Our target was a DUF465 domain-containing protein from a Bdellovibrionales bacterium, possibly a single domain of the full protein.

Target sequence: MSDSEHDLVSEFPEFRDKIHDLKVTDGHFRALFERYHEVNKLVMAAEHRTQPMSEEEEGKLRKERMQLKDDLYSILTTESS

Starting nanobody: QVKLEESGGGLVQAGGSLRLSCAASGSTSSINRMGWFRQAPGKEREFVADISIALGFTYYADSVKGRFTIYRDNYKNTVYLQMNSLKPEDTAVYYCNALIRGEPGRYWGQGTQVTVSS

The predicted pose of the binder on its target:
Amino acid sequence: MSDSEHDLVSEFPEFRDKIHDLKVTDGHFRALFERYHEVNKLVMAAEHRTQPMSEEEEGKLRKERMQLKDDLYSILTTESS
Amino acid sequence: QVKLEESGGGLVQAGGSLRLSCAASGSTSSINRMGWFRQAPGKEREFVADISIALGFTYYADSVKGRFTIYRDNYKNTVYLQMNSLKPEDTAVYYCNALIRGEPGRYWGQGTQVTVSS
Repeated sequence: MSDSEHDLVSEFPEFRDKIHDLKVTDGHFRALFERYHEVNKLVMAAEHRTQPMSEEEEGKLRKERMQLKDDLYSILTTESS
Repeated sequence: QVKLEESGGGLVQAGGSLRLSCAASGSTSSINRMGWFRQAPGKEREFVADISIALGFTYYADSVKGRFTIYRDNYKNTVYLQMNSLKPEDTAVYYCNALIRGEPGRYWGQGTQVTVSS
């Protein structure tokens, strides 16, 4: 089970089923989701591990994570109304 | 409201190149991401490439990696898709797409036809 599924589902629990569906059926959503997962792992590794990362690099990754979350939300809300 | 206008499509021989443009107008300061999808006859619309407008990160479908390049001109609110080494299977209507910060859904252009002859 992917850690990134749990992260995004934790943020948007009302979209649990749609997240699972779009990961399989929407290549754009899947690409953004996979990048969100990768970026989240890098940021968490910088916080918890001995792998050094510059403050500038970490800041860019945190901004990318935020933007990806917003983009994923925009896609998730297309059919919710 | 954001409006997207594609241009640059046409007929080209296999191995050739084209550059597509997508100009955004209207309330463009809130555009988070712009990119390209394509739809060939009898097939589902598929993702091609996109770019994070503020951050510049690019993403590509596997089928176009190494051949297509997406880039932007922030001053003109325009994104470009440089398509090199074109193949007949790249034939499709290409649609510009935008995601708006804080808004649901996707914004689409009208599409531009790309035809690659063998």

The site was mostly helical. One stretch of the target ran from D26 to R35 and included H28, A31 and L32, while another ran from K60 to E79 and included Q67 and D71. Residues are numbered sequentially along each chain, not by an antibody scheme. All structures and binding outcomes here were computed, and none was measured. Each mutant was built on, and compared with, the best design so far, which we call the baseline.

The first mutant combined Y59V in CDR2 with L99K, G102K and P104S in CDR3, and was predicted to bind more tightly. Y59 had rested against the target's R35 and hydrogen-bonded to E64. Valine gave up that bond but packed against A31, L32 and R35, a surface that plausibly suits a compact hydrophobic group. Position 99 lost its packing on the target's D71 and I75, position 104 moved from T77 to T78, and position 102 stayed clear. No single mutation could take the credit, and all four entered the baseline.

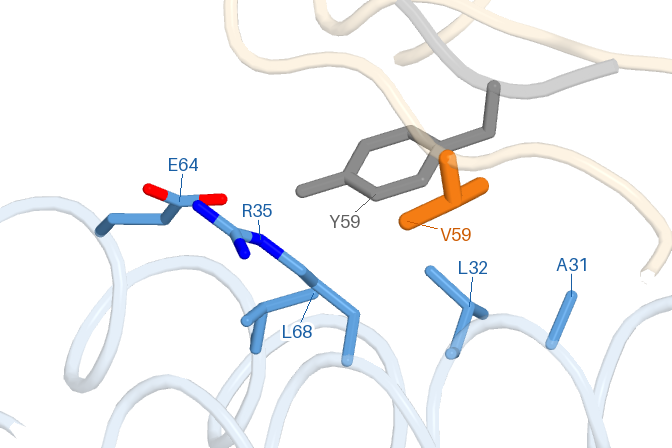
Y59V beside the target's A31, L32, R35 and E64, with the old side chain gray, the new one orange and target residues blue. Dashes in these pictures mark polar contacts in a single prediction; the text counts only contacts that most of the models share.

With M34I in CDR1, predicted affinity was essentially unchanged. Neither side chain made lasting contact with the target, and we kept methionine.

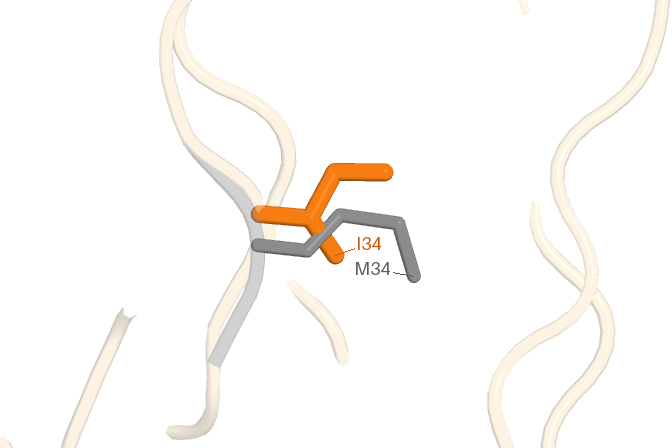
M34I, with no target residue close enough to be drawn.

Next came L55Q and V59M in CDR2, and predicted affinity fell sharply. The complex could not be modelled reliably. L55 had only grazed the target's Q67, whereas V59 had fitted against A31, L32 and R35. Methionine may have been too long there, though glutamine could also have been responsible.

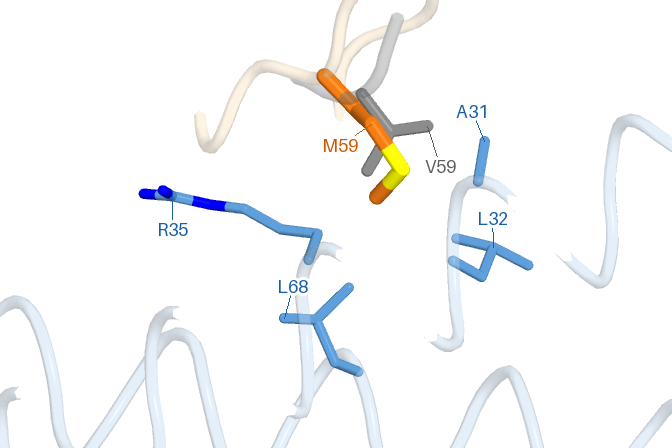
V59M near the target's A31, L32, R35 and L68.

The CDR1 pair N32D and R33S was predicted to be very damaging, leaving the binding mode uncertain. In the baseline, N32 hydrogen-bonded to the target's D71 and R33 formed a salt bridge with it. Removing the positive charge and adding a negative one probably made this loop a poor partner for aspartate.

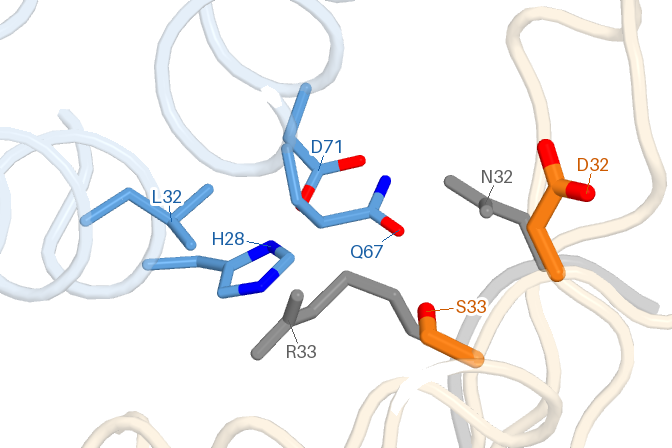
N32D and R33S laid onto the baseline pose, near the target's Q67 and D71.

A mutant spanning all three CDRs, with R33K, L55P, F57I and R106Y, was expected to be a much weaker binder. No dependable complex emerged. The mutations disturbed R33's salt bridge to the target's D71, R106's hydrogen bond to H28, and F57's packing along K60, K63, E64 and Q67. Proline could also have distorted CDR2, so the cause remained open.

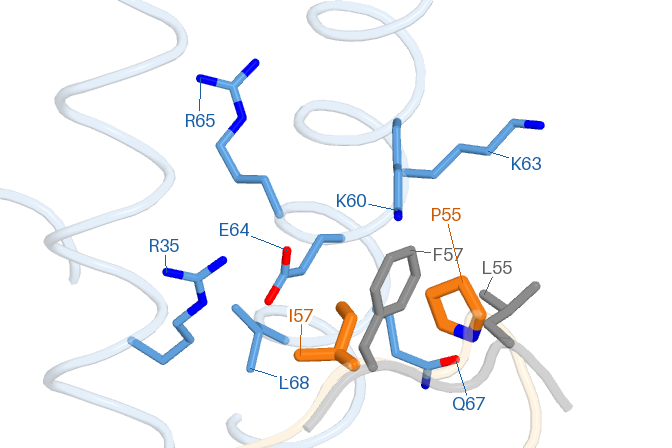
F57I and L55P laid onto the baseline pose, near the target's K60, K63, E64 and Q67.

S52N in CDR2 with R101Y in CDR3 was predicted to bind more weakly. Asparagine still lay against the target's Q67, but tyrosine lost R101's light contact with S74, and the binder's S104 came off T78. Position 52 may have had little room, or CDR3 may have sat less well.

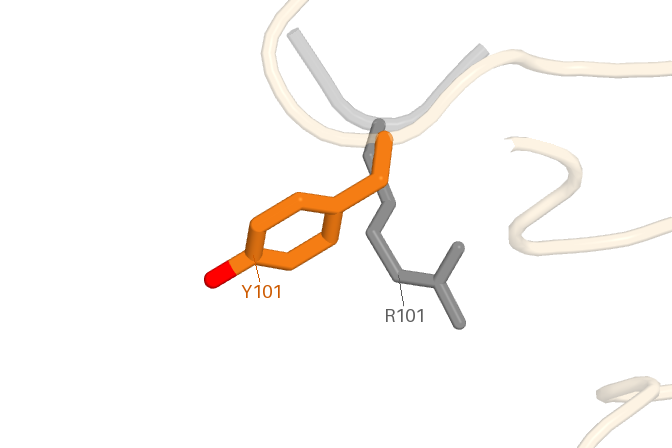
R101Y, with no target residue close enough to be drawn.

Predicted affinity also fell with T58A and V59A in CDR2. Position 58 went from no stable contact to brushing the target's E64. A59 hardly reached L32 and lost A31 and R35, while the binder's F57 slipped off K60. Alanine was probably too small to fill valine's place.

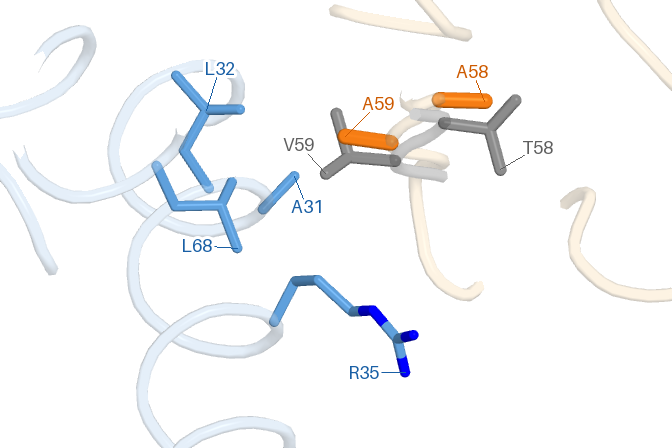
V59A and T58A near the target's A31, L32 and R35.

R33K in CDR1, L55D and T58S in CDR2, and S104K in CDR3 were together predicted to be severely damaging. The nanobody could not be placed with confidence. Lysine kept the charge at 33 but may not have reproduced arginine's geometry against the target's D71. The mutant also put an acid at 55, near Q67, and a long side chain at 104, which had rested on T78.

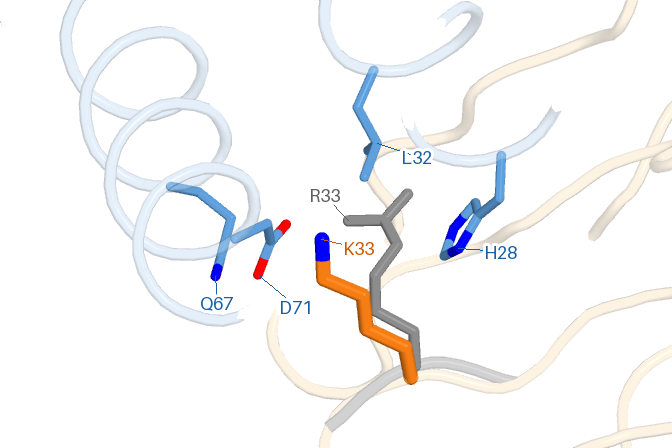
R33K laid onto the baseline pose, near the target's L32, Q67 and D71.

S52A in CDR2 was predicted to be advantageous. Serine and alanine both packed against the target's Q67, so the contacts did not explain the gain. One possibility is that a small nonpolar group avoided the cost of burying a hydroxyl. A52 joined the baseline.

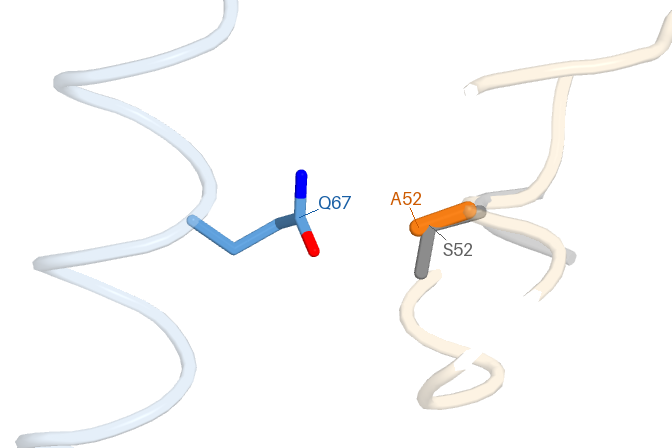
S52A beside the target's Q67.

With N32R in CDR1 and V59S in CDR2, predicted affinity dropped steeply, and no trustworthy arrangement was found. N32 had been hydrogen-bonding to the target's Q67 and D71, and arginine may have been too long to do the same. Serine, meanwhile, offered little hydrophobic surface to A31 and L32.

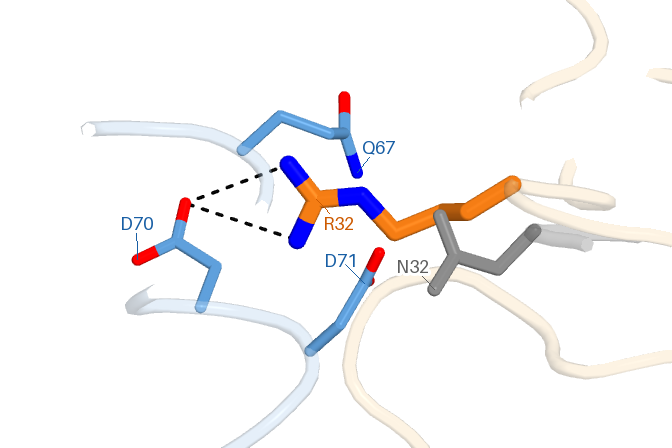
N32R near the target's Q67, D70 and D71.

N32D in CDR1 with S104H in CDR3 was expected to be a weaker binder. D32 lost the hydrogen bonds to the target's Q67 and D71, as one might expect when an amide beside an acid becomes an acid itself. H104 kept serine's contact with T78 but not with E79, and may have shared the blame.

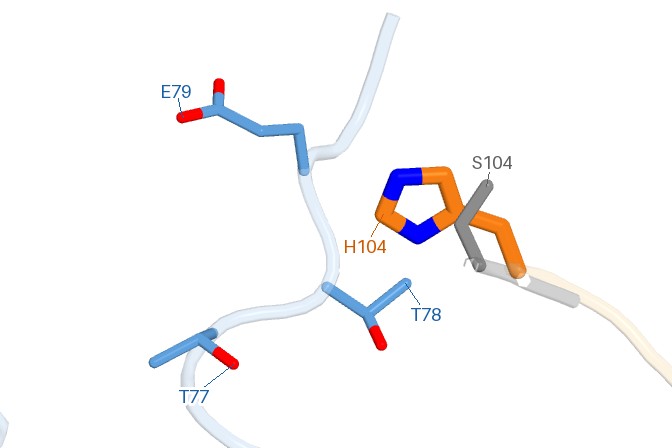
S104H near the target's T77, T78 and E79.

N97F in CDR3 was predicted to be tolerated, with no clear gain. Unlike asparagine, the ring reached the target's H28, and the binder's K99 and R101 gained salt bridges to E79 and D71. However, D50 lost its packing on H28, F47 on G27, and F57 on Q67. These changes may have cancelled out, and the baseline stayed as it was.

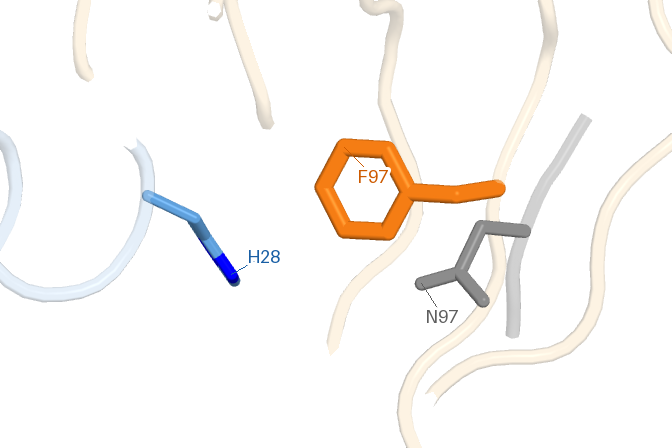
N97F beside the target's H28.

F57Y in CDR2 was predicted to bind more weakly. Tyrosine kept the packing on the target's K63, E64 and Q67 and even added a hydrogen bond to the K60 backbone. The contacts gave no evident reason for the loss, though the new bond may not have repaid the cost of stripping water from the hydroxyl.

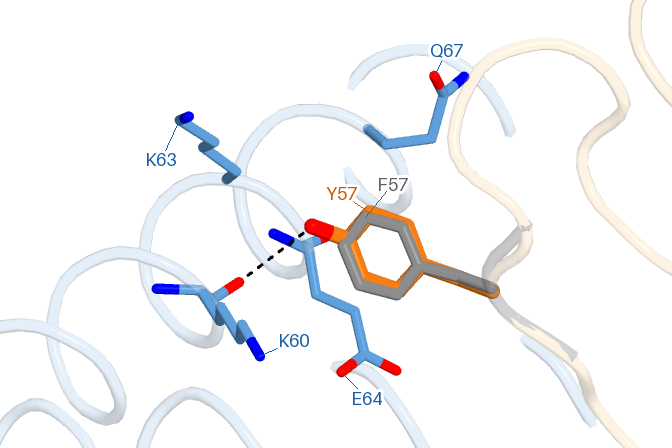
F57Y against the target's K60, K63, E64 and Q67.

Pairing D50F with F57Y in CDR2 made predicted affinity fall a long way, and the complex became uncertain. D50 had packed against the target's H28 and hydrogen-bonded to it. Phenylalanine could not make that bond and was much bulkier, which probably explained the loss beyond that of F57Y alone.

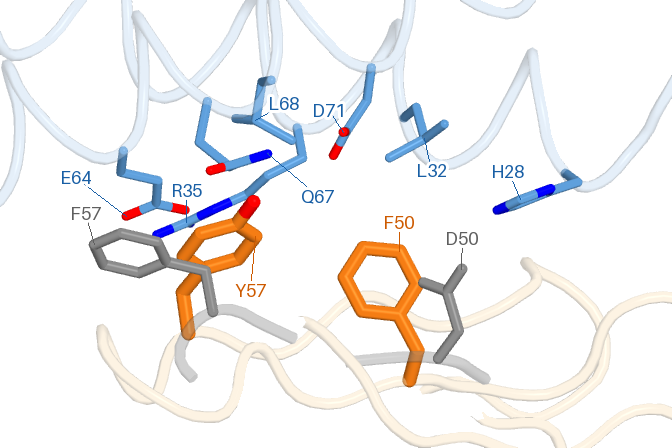
F57Y and D50F near the target's H28, L32, E64 and Q67.

D50Y by itself was predicted to be highly damaging, again without a reliable model of the complex. Tyrosine can form hydrogen bonds, so the result suggested that a large ring did not fit where aspartate had met the target's H28.

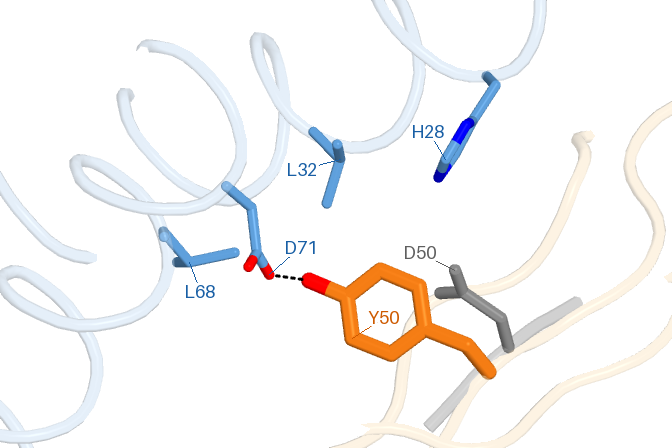
D50Y near the target's H28, L32, L68 and D71.

D50S in CDR2 with N97F in CDR3 was expected to be a stronger binder. Serine preserved the hydrogen bond and packing with the target's H28, and F97 packed there too. The binder's K99 gained a hydrogen bond to T78 and a salt bridge to E79, while R106 lost its bond to H28. Since N97F alone had made little difference, D50S seemed to matter, perhaps by shedding a partly buried charge or making room for the ring. Both mutations entered the baseline.

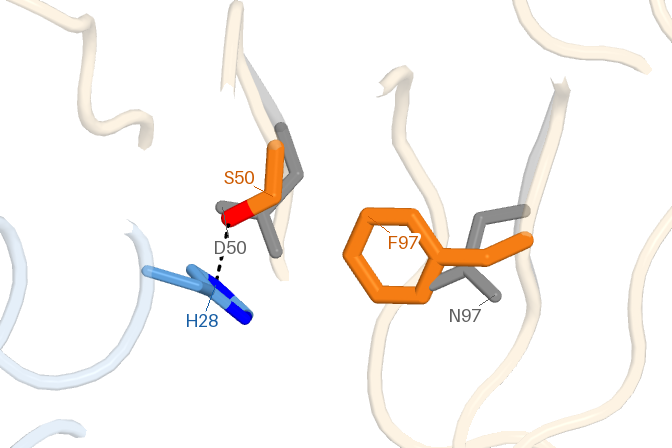
D50S and N97F around the target's H28.

S50Y and L55G in CDR2, with I100R and E103D in CDR3, were predicted to bind far more weakly. Y50 packed on the target's H28 and L32 and hydrogen-bonded to D71, but the nanobody shifted and its N32 lost the bonds to Q67 and D71. Positions 55, 100 and 103 lost their faint contacts. Bulk at 50 was again a plausible cause, though not isolated here.

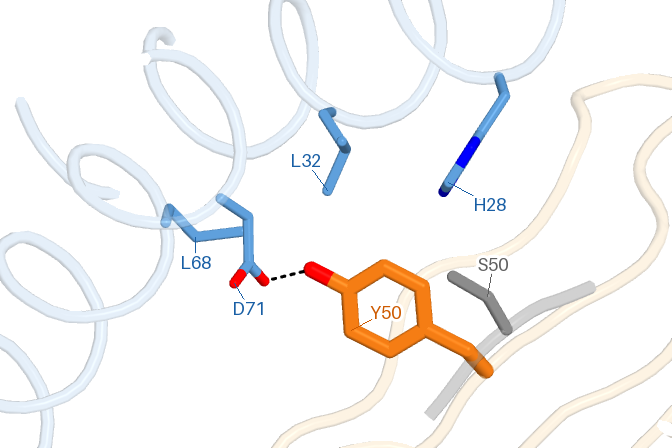
S50Y near the target's H28, L32, L68 and D71.

The best design overall therefore carried D50S, S52A, Y59V, N97F, L99K, G102K and P104S. It was predicted to bind much more tightly than the starting nanobody, with a confidently modelled interface.

Final nanobody: QVKLEESGGGLVQAGGSLRLSCAASGSTSSINRMGWFRQAPGKEREFVASIAIALGFTVYADSVKGRFTIYRDNYKNTVYLQMNSLKPEDTAVYYCFAKIRKESGRYWGQGTQVTVSS

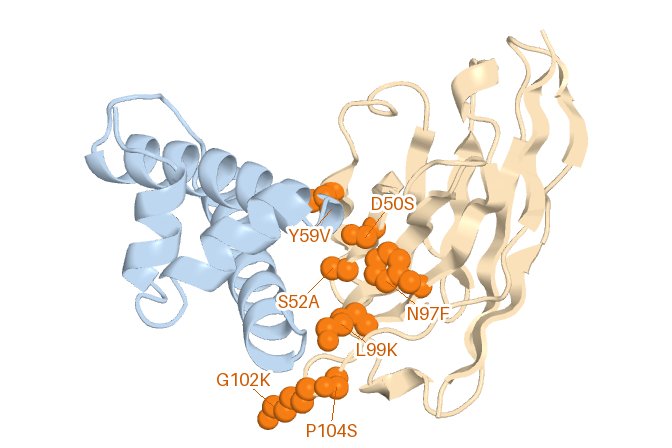
The whole final complex, with the target pale blue, the binder pale orange and the side chains that differ from the start as orange spheres.

So what did this target want? Around its H28, the predictions favored a small hydrogen-bonding residue at binder position 50, among the rings of F97 and the framework's F37 and F47. They favored valine at 59 against the target's A31, L32 and R35, alanine at 52 against Q67, and phenylalanine at 57 along the helix from K60 to Q67.

The target's acidic residues were met by amide and basic side chains. The binder's N32 bonded to Q67 and D71, while R33 paired with D71, R101 with D70, K99 with E79, and R106 with D26 and E79. None of these binder positions was changed alone, so their individual worth remained uncertain.

The predictions argued most directly against an aromatic ring at 50 and tyrosine at 57. Mutants that replaced N32, R33, L55 or V59 also fared worse, though always alongside other mutations. Throughout, a close fit appeared to matter more than an extra hydrogen bond.